User: A phenylalanine at the end of a helix marks this site on a putative cysteine synthase from Sinorhizobium fredii. What does a 116-residue minibinder need there?

Target: MLHTTVTQLIGQTPVMSIDVPGRNATLVLKIEKNNPGGSMKDRMARSMVIAALQDGRLPPGGTIVESSSGNTGTGLALAALEFGLRFIAVVDHHAAPDKIRMMRALGAEIRYVEGDFREDEVAVVERQRLAAQLGAQLPGALFMNQSDNPANPEGYTGLVDELVAQLPDGIDAFVGCVGTGGSMTGISQRLKRNNPAVRTIAVEPAGSIVFGKPGHPYYQSGTGTPAGDEVGKVLDYGCIDEGVQVTDTQAFETARYIARRKGLLVGGSTGGAIYKALEFIGAGKLTGTVVTTVADGGEKYLGTIFDEEWMAKRRLLDPAIAAQLDGWLFGKARAA

Starting binder: SPEELFRQAYKYLLMGRFEEALKRLEEVVKENPDHPRALYNIALVHFWQGNTEKSIETFERAIEVDPSNVLYWAYLAFLLYRTGRPEEARKVLEEGLQRFPESERLKELLERLKKE

Folding the sequences together gives this model.
């Protein structure tokens, strides 16, 4: 198909499998890092912008505003360019530098909040407050409000249609990260509509409050709900069979493992989802076709996850993780 | 029903499946040729696909069906401007401002034309 716009390149992403034959399972990775903005958020960003244009909330030549730590902002910057809009991305100091550079390259205006450098949940609140203020006060502006925007989860229905076509033998489980809840809700609802028996497992960082655990700081970006913030209103708990936590060490060591063993550079949240998917497979809790997403690429984390000094300084290295992953994938002798 | 077709078109729009959305919207217009929301969305899709003349024609029809919607005037003027027809854009904005003299959006677009 010959496409004429960049947003038409969103979606139609490939899948890659990792067989786990000793466990009667196949882990399927939906390669969402292949979207033009580099993440699955391209889908929801296009969806939110189109919704606002078609229902008249956003005037021609208007301004979109969003509180973003990276990937949603990149997707909105791409959409703004295509639809002739200005985009203001409200960010904090925890955003990955390459994500900021990508938004600037796509013409986004960057607004940094003044925040307490020790309070991630405070920074999220300040980002959202400023974004809402800008949307309300600037002429022709609109805060996209991804956490409370039904066009967010709706943007992922095409992802499921692709998976169903790519995996005609069926999908037994989906293991996905939960941030706002948009992708987890949109994917899980659509999968269960196709097959009510599908297992849906939501993965959040240890320290995220989505499933009622105590909040504390974490390094995983683009996922979770920090203490002091509200769980996204778009999240439908009813379509999630189980919520689990993954530590930064587990997520980041798994991302490093997949790069070394499969040549696929994945982001930290993807590492977390893969770790939990393999843990469930290894424990015999999941069999058959288990899907997760490669939500973004590891290329954005070369200065963090894939930097030994950065990891060591933060005490995030743990060689036992690779041994666990080997045991689950190959069924070889475990440490115990 | 036209409401069901419109809902289907909306879902396709959010997925970026513009050809599929357009098919449903055109069926709505076949049953109700003066459906202003369907005409508006058809015009938007043609604009986004680069079908400039079809987009202009359809926005003009949307204004004929519902001249009270300032947004249709704003989009027609914006489209004319962005496609290199600034004198036609100015005429649309001036006519729109006669009907909506307090429209901040039309005033803002007219000022943008003067800056370029």
């Amino acid at each position: 198909m010959l496409h004429t716009t960049v947003t038409q390149l969103i979606g139609q992403t490939p899948v890659m499998s990792i067989d786990v034959p000793g466990r009667n399972a196949t882990l399927v990775l939906k390669i969402e890092k292949n979207n033009p903005g580099g993440s699955m958020k391209d889908r929801m960003a296009r969806s939110m912008v189109i919704a606002a244009l078609q229902d008249g909330r956003l005037p021609p030549g208007g301004t979109i505003v969003e509180s973003s730590s990276g990937n949603t902002g990149t997707g909105l910057a791409l959409a703004a360019l295509e639809f002739g809009l200005r985009f203001i991305a409200v960010v904090d100091h925890h955003a990955a530098p390459d994500k900021i550079r990508m938004m600037r390259a796509l013409g986004a205006e960057i607004r940094y909040v003044e925040g307490d450098f020790r309070e991630d949940e405070v920074a999220v609140v300040e980002r959202q407050r400023l974004a809402a203020q800008l949307g309300a006060q600037l002429p022709g502006a609109l805060f996209m409000n991804q956490s409370d925007n039904p066009a967010n989860p709706e943007g992922y229905t095409g992802l499921v249609d692709e998976l169903v076509a790519q995996l005609p033998d069926g999908i037994d489980a989906f293991v996905g990260c939960v941030g706002t809840g948009g992708s987890m809700t949109g994917i899980s609802q659509r999968l269960k509509r196709n097959n009510p028996a599908v297992r849906t497992i939501a993965v959040e960082p240890a320290g995220s409050i989505v499933f009622g655990k105590p909040g504390h700081p974490y390094y995983q970006s683009g996922t979770g709900t920090p203490a002091g913030d509200e769980v996204g209103k778009v999240l439908d708990y009813g379509c999630i069979d189980e919520g689990v936590q993954v530590t930064d060490t587990q997520a980041f060591e798994t991302a490093r493992y997949i790069a070394r063993r499969k040549g696929l550079l994945v982001g930290g949240s993807t590492g977390g989802a893969i770790y939990k998917a393999l843990e469930f497979i290894g424990a015999g809790k999941l069999t058959g076709t288990v899907v997760t997403t490669v939500a973004d690429g590891g290329e954005k984390y070369l200065g963090t996850i894939f930097d030994e000094e950065w990891m060591a300084k933060r005490r995030l290295l743990d060689p036992a993780i690779a041994a666990q992953l080997d045991g689950w994938l190959f069924g070889k002798a475990r440490a115990a | 029903s036209p409401e069901e077709l419109f809902r289907q078109a909306y879902k396709y729009l959010l997925m970026g499946r513009f050809e599929e959305a357009l098919k449903r919207l055109e069926e709505v217009v076949k049953e109700n040729p003066d459906h202003p929301r369907a005409l508006y969305n058809i015009a938007l899709v043609h604009f986004w696909q680069g079908n400039t003349e079809k987009s202009i024609e359809t926005f003009e029809r949307a204004i004929e069906v519902d001249p009270s919607n300032v947004l249709y005037w704003a989009y027609l003027a914006f489209l004319l401007y962005r496609t290199g027809r600034p004198e036609e854009a100015r005429k649309v904005l001036e006519e729109g401002l006669q009907r909506f003299p307090e429209s901040e959006r039309l005033k803002e677009l007219l000022e943008r034309l003067k800056k370029e």

Model: The target offers nonpolar Phe83, Ile50 and Leu53, a loop containing Pro60, and polar Gln54, Glu154 and Asp161. All structures and binding outcomes here are predicted, not measured. The reference for each variant is the best design so far.

User: In the binder, Tyr10 rests on target Gln54, and Trp48 covers target Ile50, Leu53 and Phe83. What does Y10D/W48I do?

Model: Predicted affinity is about the same, so neither swap stays. Asp10 hydrogen-bonds to Gln54, while Ile48 reaches only Phe83. Binder Leu44 now meets Leu53, perhaps making up for some lost coverage.

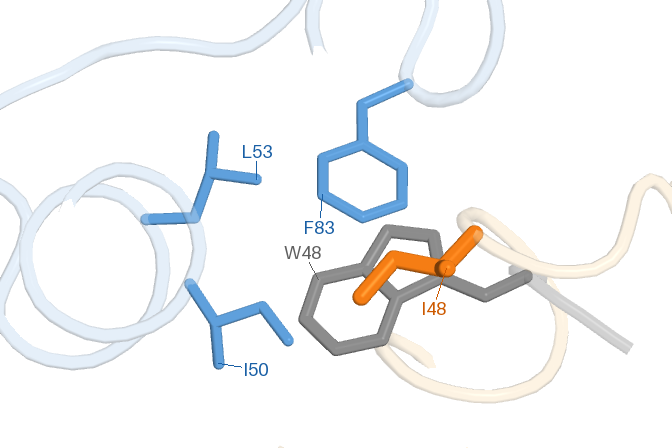
W48I beside target Ile50, Leu53 and Phe83, with the old side chain gray, the new one orange and target residues blue. Here and below, any dashes link polar atoms that lie close in one sampled model; some don't hold up in repeat predictions, and the text doesn't count them.

User: And Y75W/R112Y? Tyr75 lies against target Pro60, and Arg112 hydrogen-bonds to the backbone of target Gly61.

Model: The pair is computed to be roughly neutral and is dropped. Trp75 spans target Leu53 and Pro60, but Tyr112 has no lasting contact. A gain and a loss may cancel.

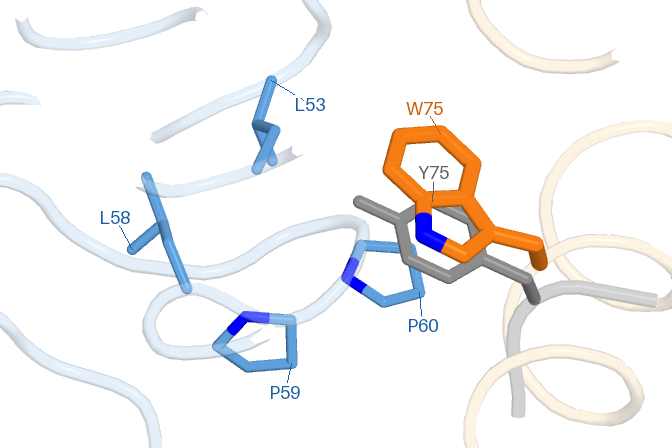
Y75W beside target Leu53, Leu58, Pro59 and Pro60.

User: What about V28A/Y75W? Val28 has no stable target contact, and Tyr75 again starts on Pro60.

Model: Predicted affinity increases slightly, making this the reference. Trp75 again adds Leu53, and binder Asn41, Phe47 and Gln49 engage target Gln54, Phe83 and Thr4, respectively. The broader ring plausibly helps when Arg112 is retained, though neither swap is tested alone.

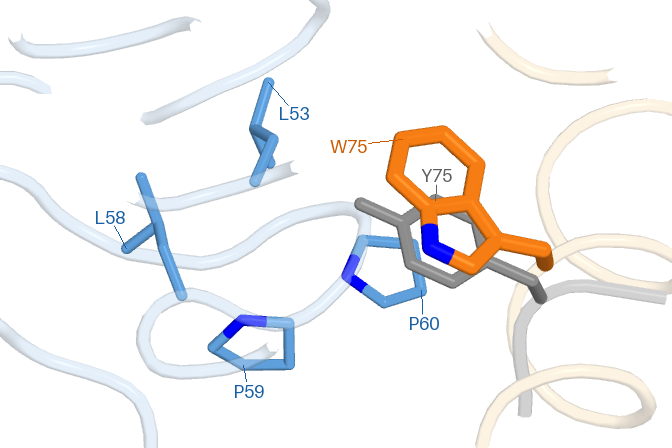
Y75W with target Leu53 and loop residues Leu58, Pro59 and Pro60.

User: Binder Leu71 grazes target Gly56 and Pro60, while Ala28 has no partner. How does A28V/L71V fare?

Model: It is computed to be slightly unfavorable, so the reference stands. Val71 falls short of the target, and binder Phe78 loses target Gly84. The shorter side chain may give this edge less support.

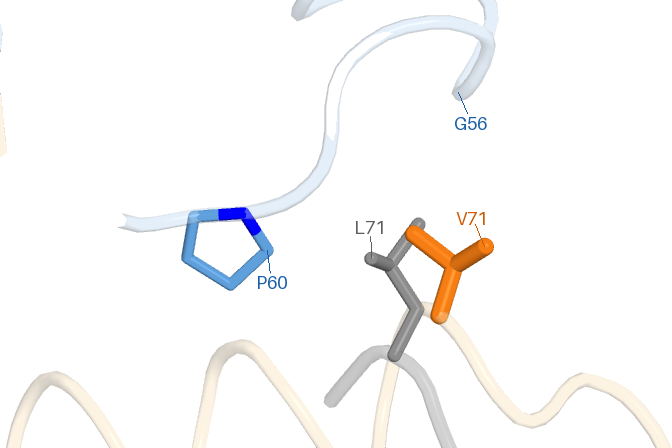
L71V near target Gly56 and Pro60.

User: A28V/F78Y also changes Phe78, which touches target Pro60, Gly61 and Gly84. What happens?

Model: Predicted affinity hardly moves, and the variant is set aside. Tyr78 keeps only Pro60, while binder Lys11 gains a salt bridge to target Glu154, possibly offsetting the lost packing.

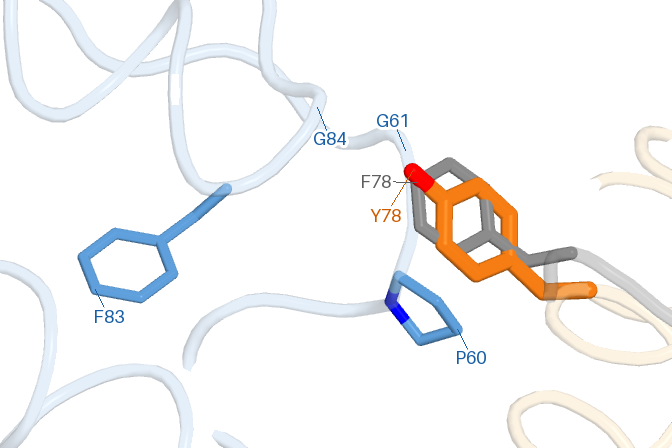
F78Y beside target Pro60, Gly61, Phe83 and Gly84.

User: And A28V/R82K, where binder Arg82 just brushes target Leu81, Glu82 and Gly84?

Model: It is computed to be about neutral, so nothing carries forward. Lys82 makes no persistent contact, suggesting that arginine's light touch contributes little.

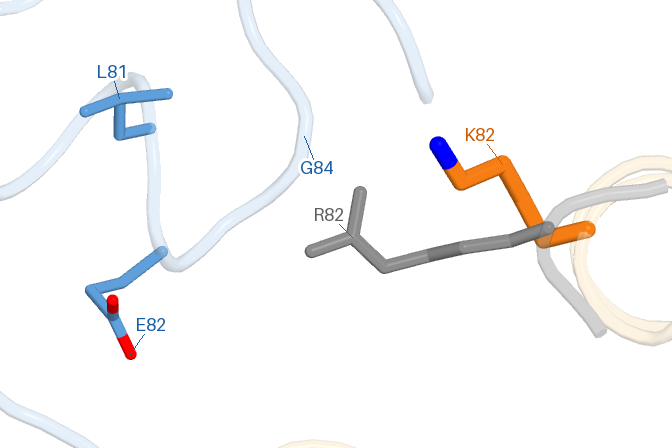
R82K near target Leu81, Glu82 and Gly84.

User: Y10W/A28V enlarges the binder ring that sits on target Gln54. What is the result?

Model: Predicted affinity decreases, and the reference is kept. Trp10 still meets Gln54, but binder Asn41 loses its packing there, and binder Phe47 leaves target Phe83. The bulkier ring may disturb its neighbors' fit.

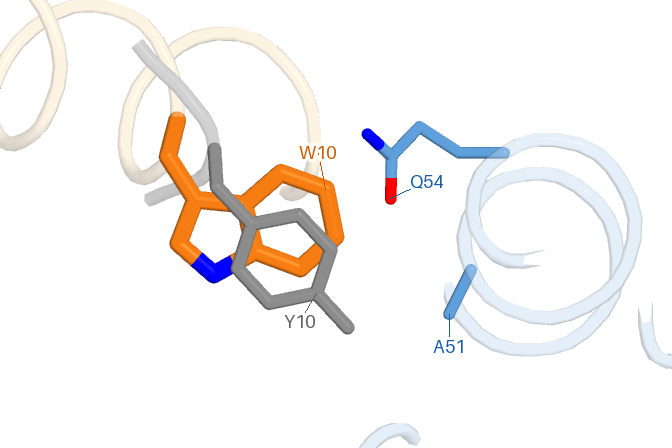
Y10W beside target Ala51 and Gln54.

User: What does A28V/F47M do, given that Phe47 leans on target Phe83?

Model: This variant is computed to be slightly favorable and becomes the reference, restoring Val28. Neither new residue holds a target contact, so the contacts do not explain the gain.

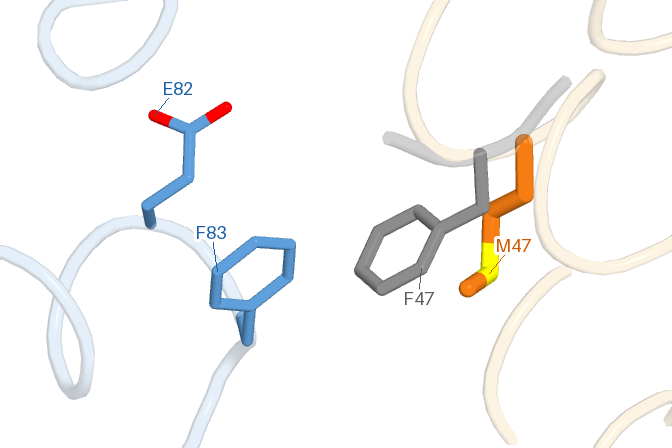
F47M near target Glu82 and Phe83.

User: With Met47 not engaging the target, what about M47Y?

Model: Predicted affinity decreases slightly, so methionine stays. Tyr47 finds no partner either, and although binder Lys11 pairs with target Glu154, the contacts give no clear cause for the dip.

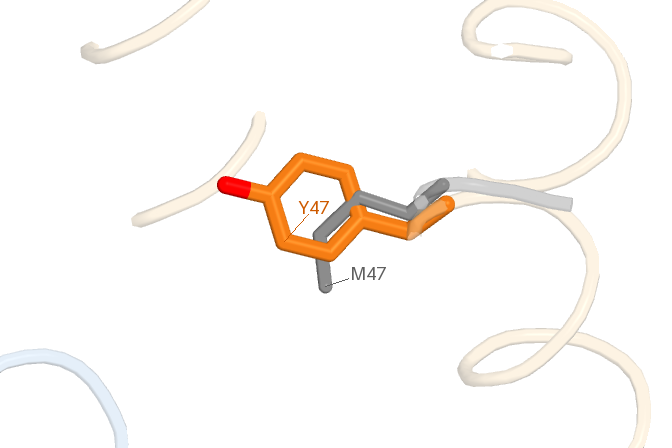
M47Y, with no target residue near enough to draw.

User: F6W/M47F replaces that methionine along with binder Phe6, which skims target Gln54. How does it compare?

Model: It is computed to be unfavorable and is discarded. Phe47 regains target Phe83, while Trp6 still only skims Gln54. The added bulk seems to buy nothing, though either swap could contribute to the loss.

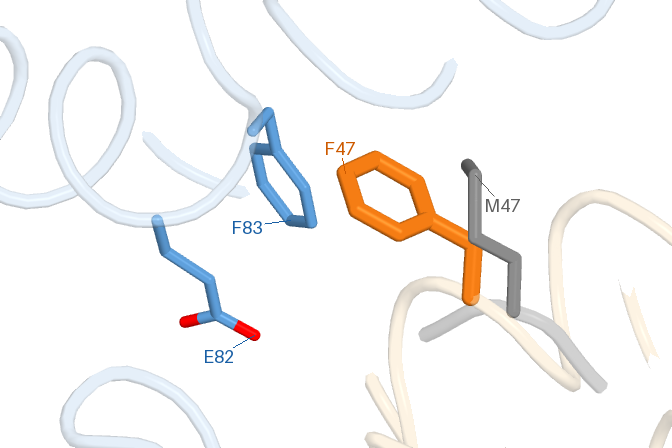
M47F beside target Glu82 and Phe83.

User: And R7E/M47F? Neither Arg7 nor Met47 consistently touches the target.

Model: A slight decrease in predicted affinity leaves the reference in place. Phe47 again meets Phe83, and Glu7 has no target partner. Restoring that ring contact apparently does not guarantee a gain.

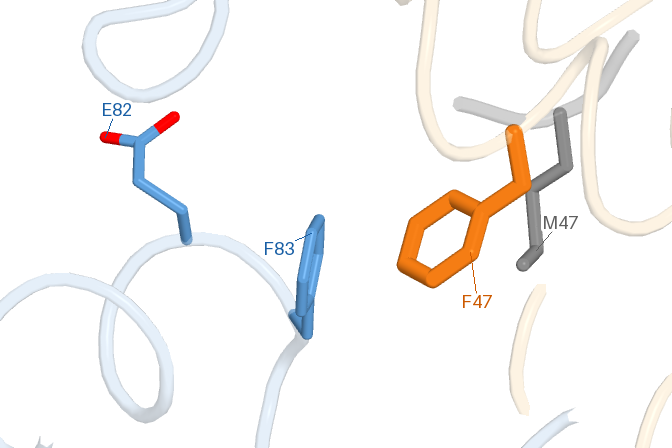
M47F with target Glu82 and Phe83 alongside.

User: Consider M15R/A74L/F78W. Met15 touches target Thr157 and Gly158 and makes a backbone hydrogen bond to target Arg46. Ala74 and Phe78 share target Pro60, with Phe78 also on Gly61 and Gly84.

Model: Predicted affinity increases, and all three swaps enter the reference. Arg15 keeps the Arg46 bond, hydrogen-bonds to Thr157 and forms a salt bridge with target Asp161, although the target's positive Arg190 is close. Leu74 sits on Pro60, and Trp78 on Pro60 and Gly61. Charge pairing, fuller packing around the proline, or both could be responsible.

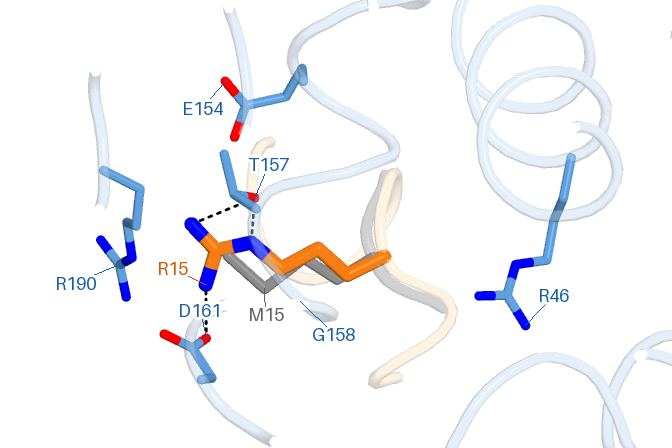
M15R among target Arg46, Glu154, Thr157, Gly158, Asp161 and Arg190.

User: What if W78F alone reverses the swap facing Pro60 and Gly61?

Model: Predicted affinity is essentially unchanged, and Trp78 stays. Phenylalanine touches the same target residues, which suggests the preceding gain owes more to Arg15, Leu74 or both.

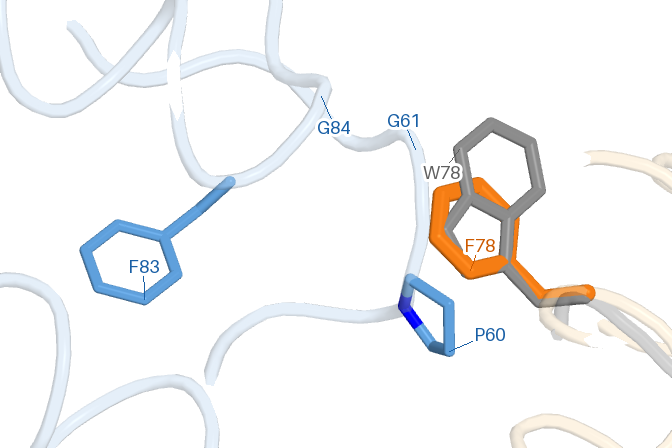
W78F beside target Pro60, Gly61, Phe83 and Gly84.

User: Binder Lys11 lies against target Glu154, near the like charge of target Arg193. What does K11H do?

Model: The swap is computed to be near neutral and is not adopted. His11 stays against Glu154 and hydrogen-bonds to it. Giving up the positive charge may ease repulsion and weaken attraction about equally.

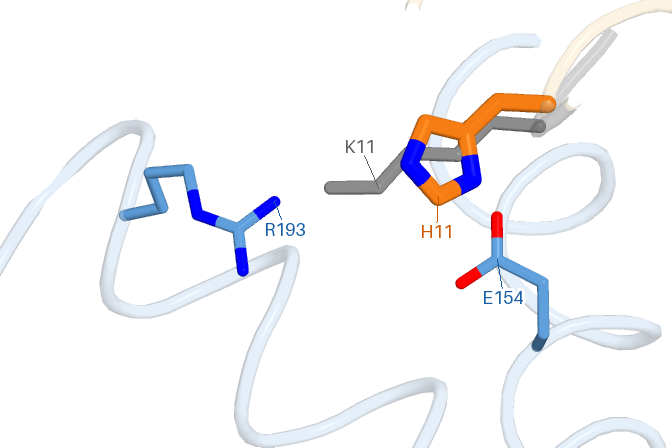
K11H near target Glu154 and Arg193.

User: How about M47F/W48F/T52D? Trp48 covers target Ile50, Leu53 and Phe83, while Met47 and Thr52 lack regular target contacts.

Model: The combination is computed to be favorable and becomes the reference. Phe48 keeps those partners, Phe47 joins it on Phe83, and binder Trp78 reaches target Gly84. Asp52 has no stable target contact. A smaller ring at 48 may let Phe47 fit better than before, but no variant separates these swaps.

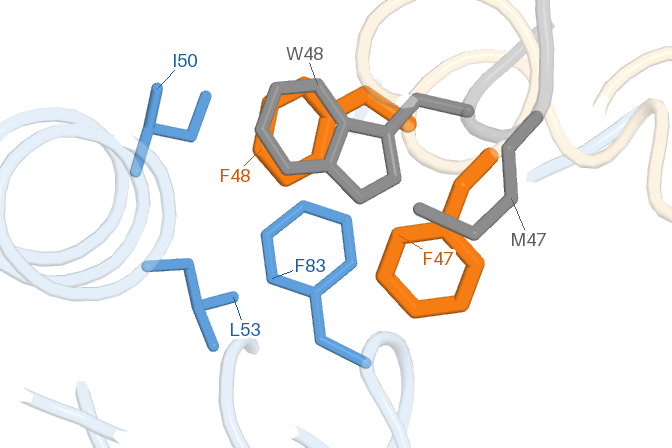
W48F and M47F beside target Ile50, Leu53 and Phe83.

User: Which design is best overall?

Model: That latest variant, whose predicted affinity increases greatly over the start, with a confidently modelled interface. It carries M15R/W48F/T52D/A74L/Y75W/F78W.

Final binder: SPEELFRQAYKYLLRGRFEEALKRLEEVVKENPDHPRALYNIALVHFFQGNDEKSIETFERAIEVDPSNVLYWLWLAWLLYRTGRPEEARKVLEEGLQRFPESERLKELLERLKKE

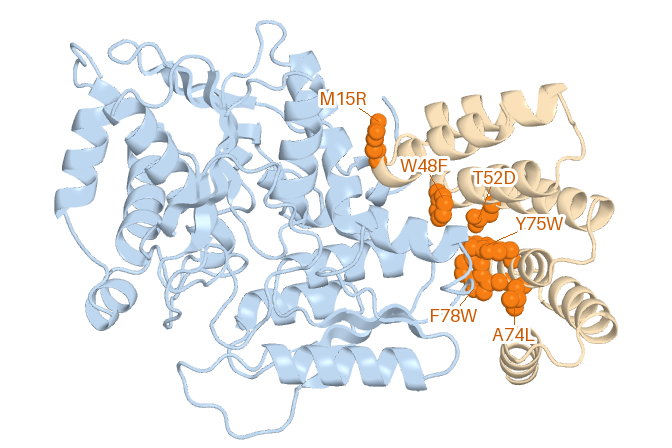
The final complex, with the target pale blue, the binder pale orange and side chains that differ from the start as orange spheres.

User: So what does this target want from a binder?

Model: The predictions favor a nonpolar center with polar edges. Binder Leu14 and Phe18 cover target Ile50, while phenylalanines at 47 and 48 meet target Phe83. Around target Pro60, the favored design has leucine at 74, tryptophan at 75 and an aromatic at 78, where phenylalanine and tryptophan do about equally well.

At the edges, it places Arg15 toward target Glu154 and Asp161, sets Tyr10, Tyr40 and Asn41 around target Gln54, and hydrogen-bonds Arg105 and Arg112 to the target's loop backbone. Every gain comes from combined swaps, so these preferences are safest taken together.

The predictions lean against tyrosine at binder position 47, and against variants carrying tryptophan at 6 or 10 or the shorter valine at 71.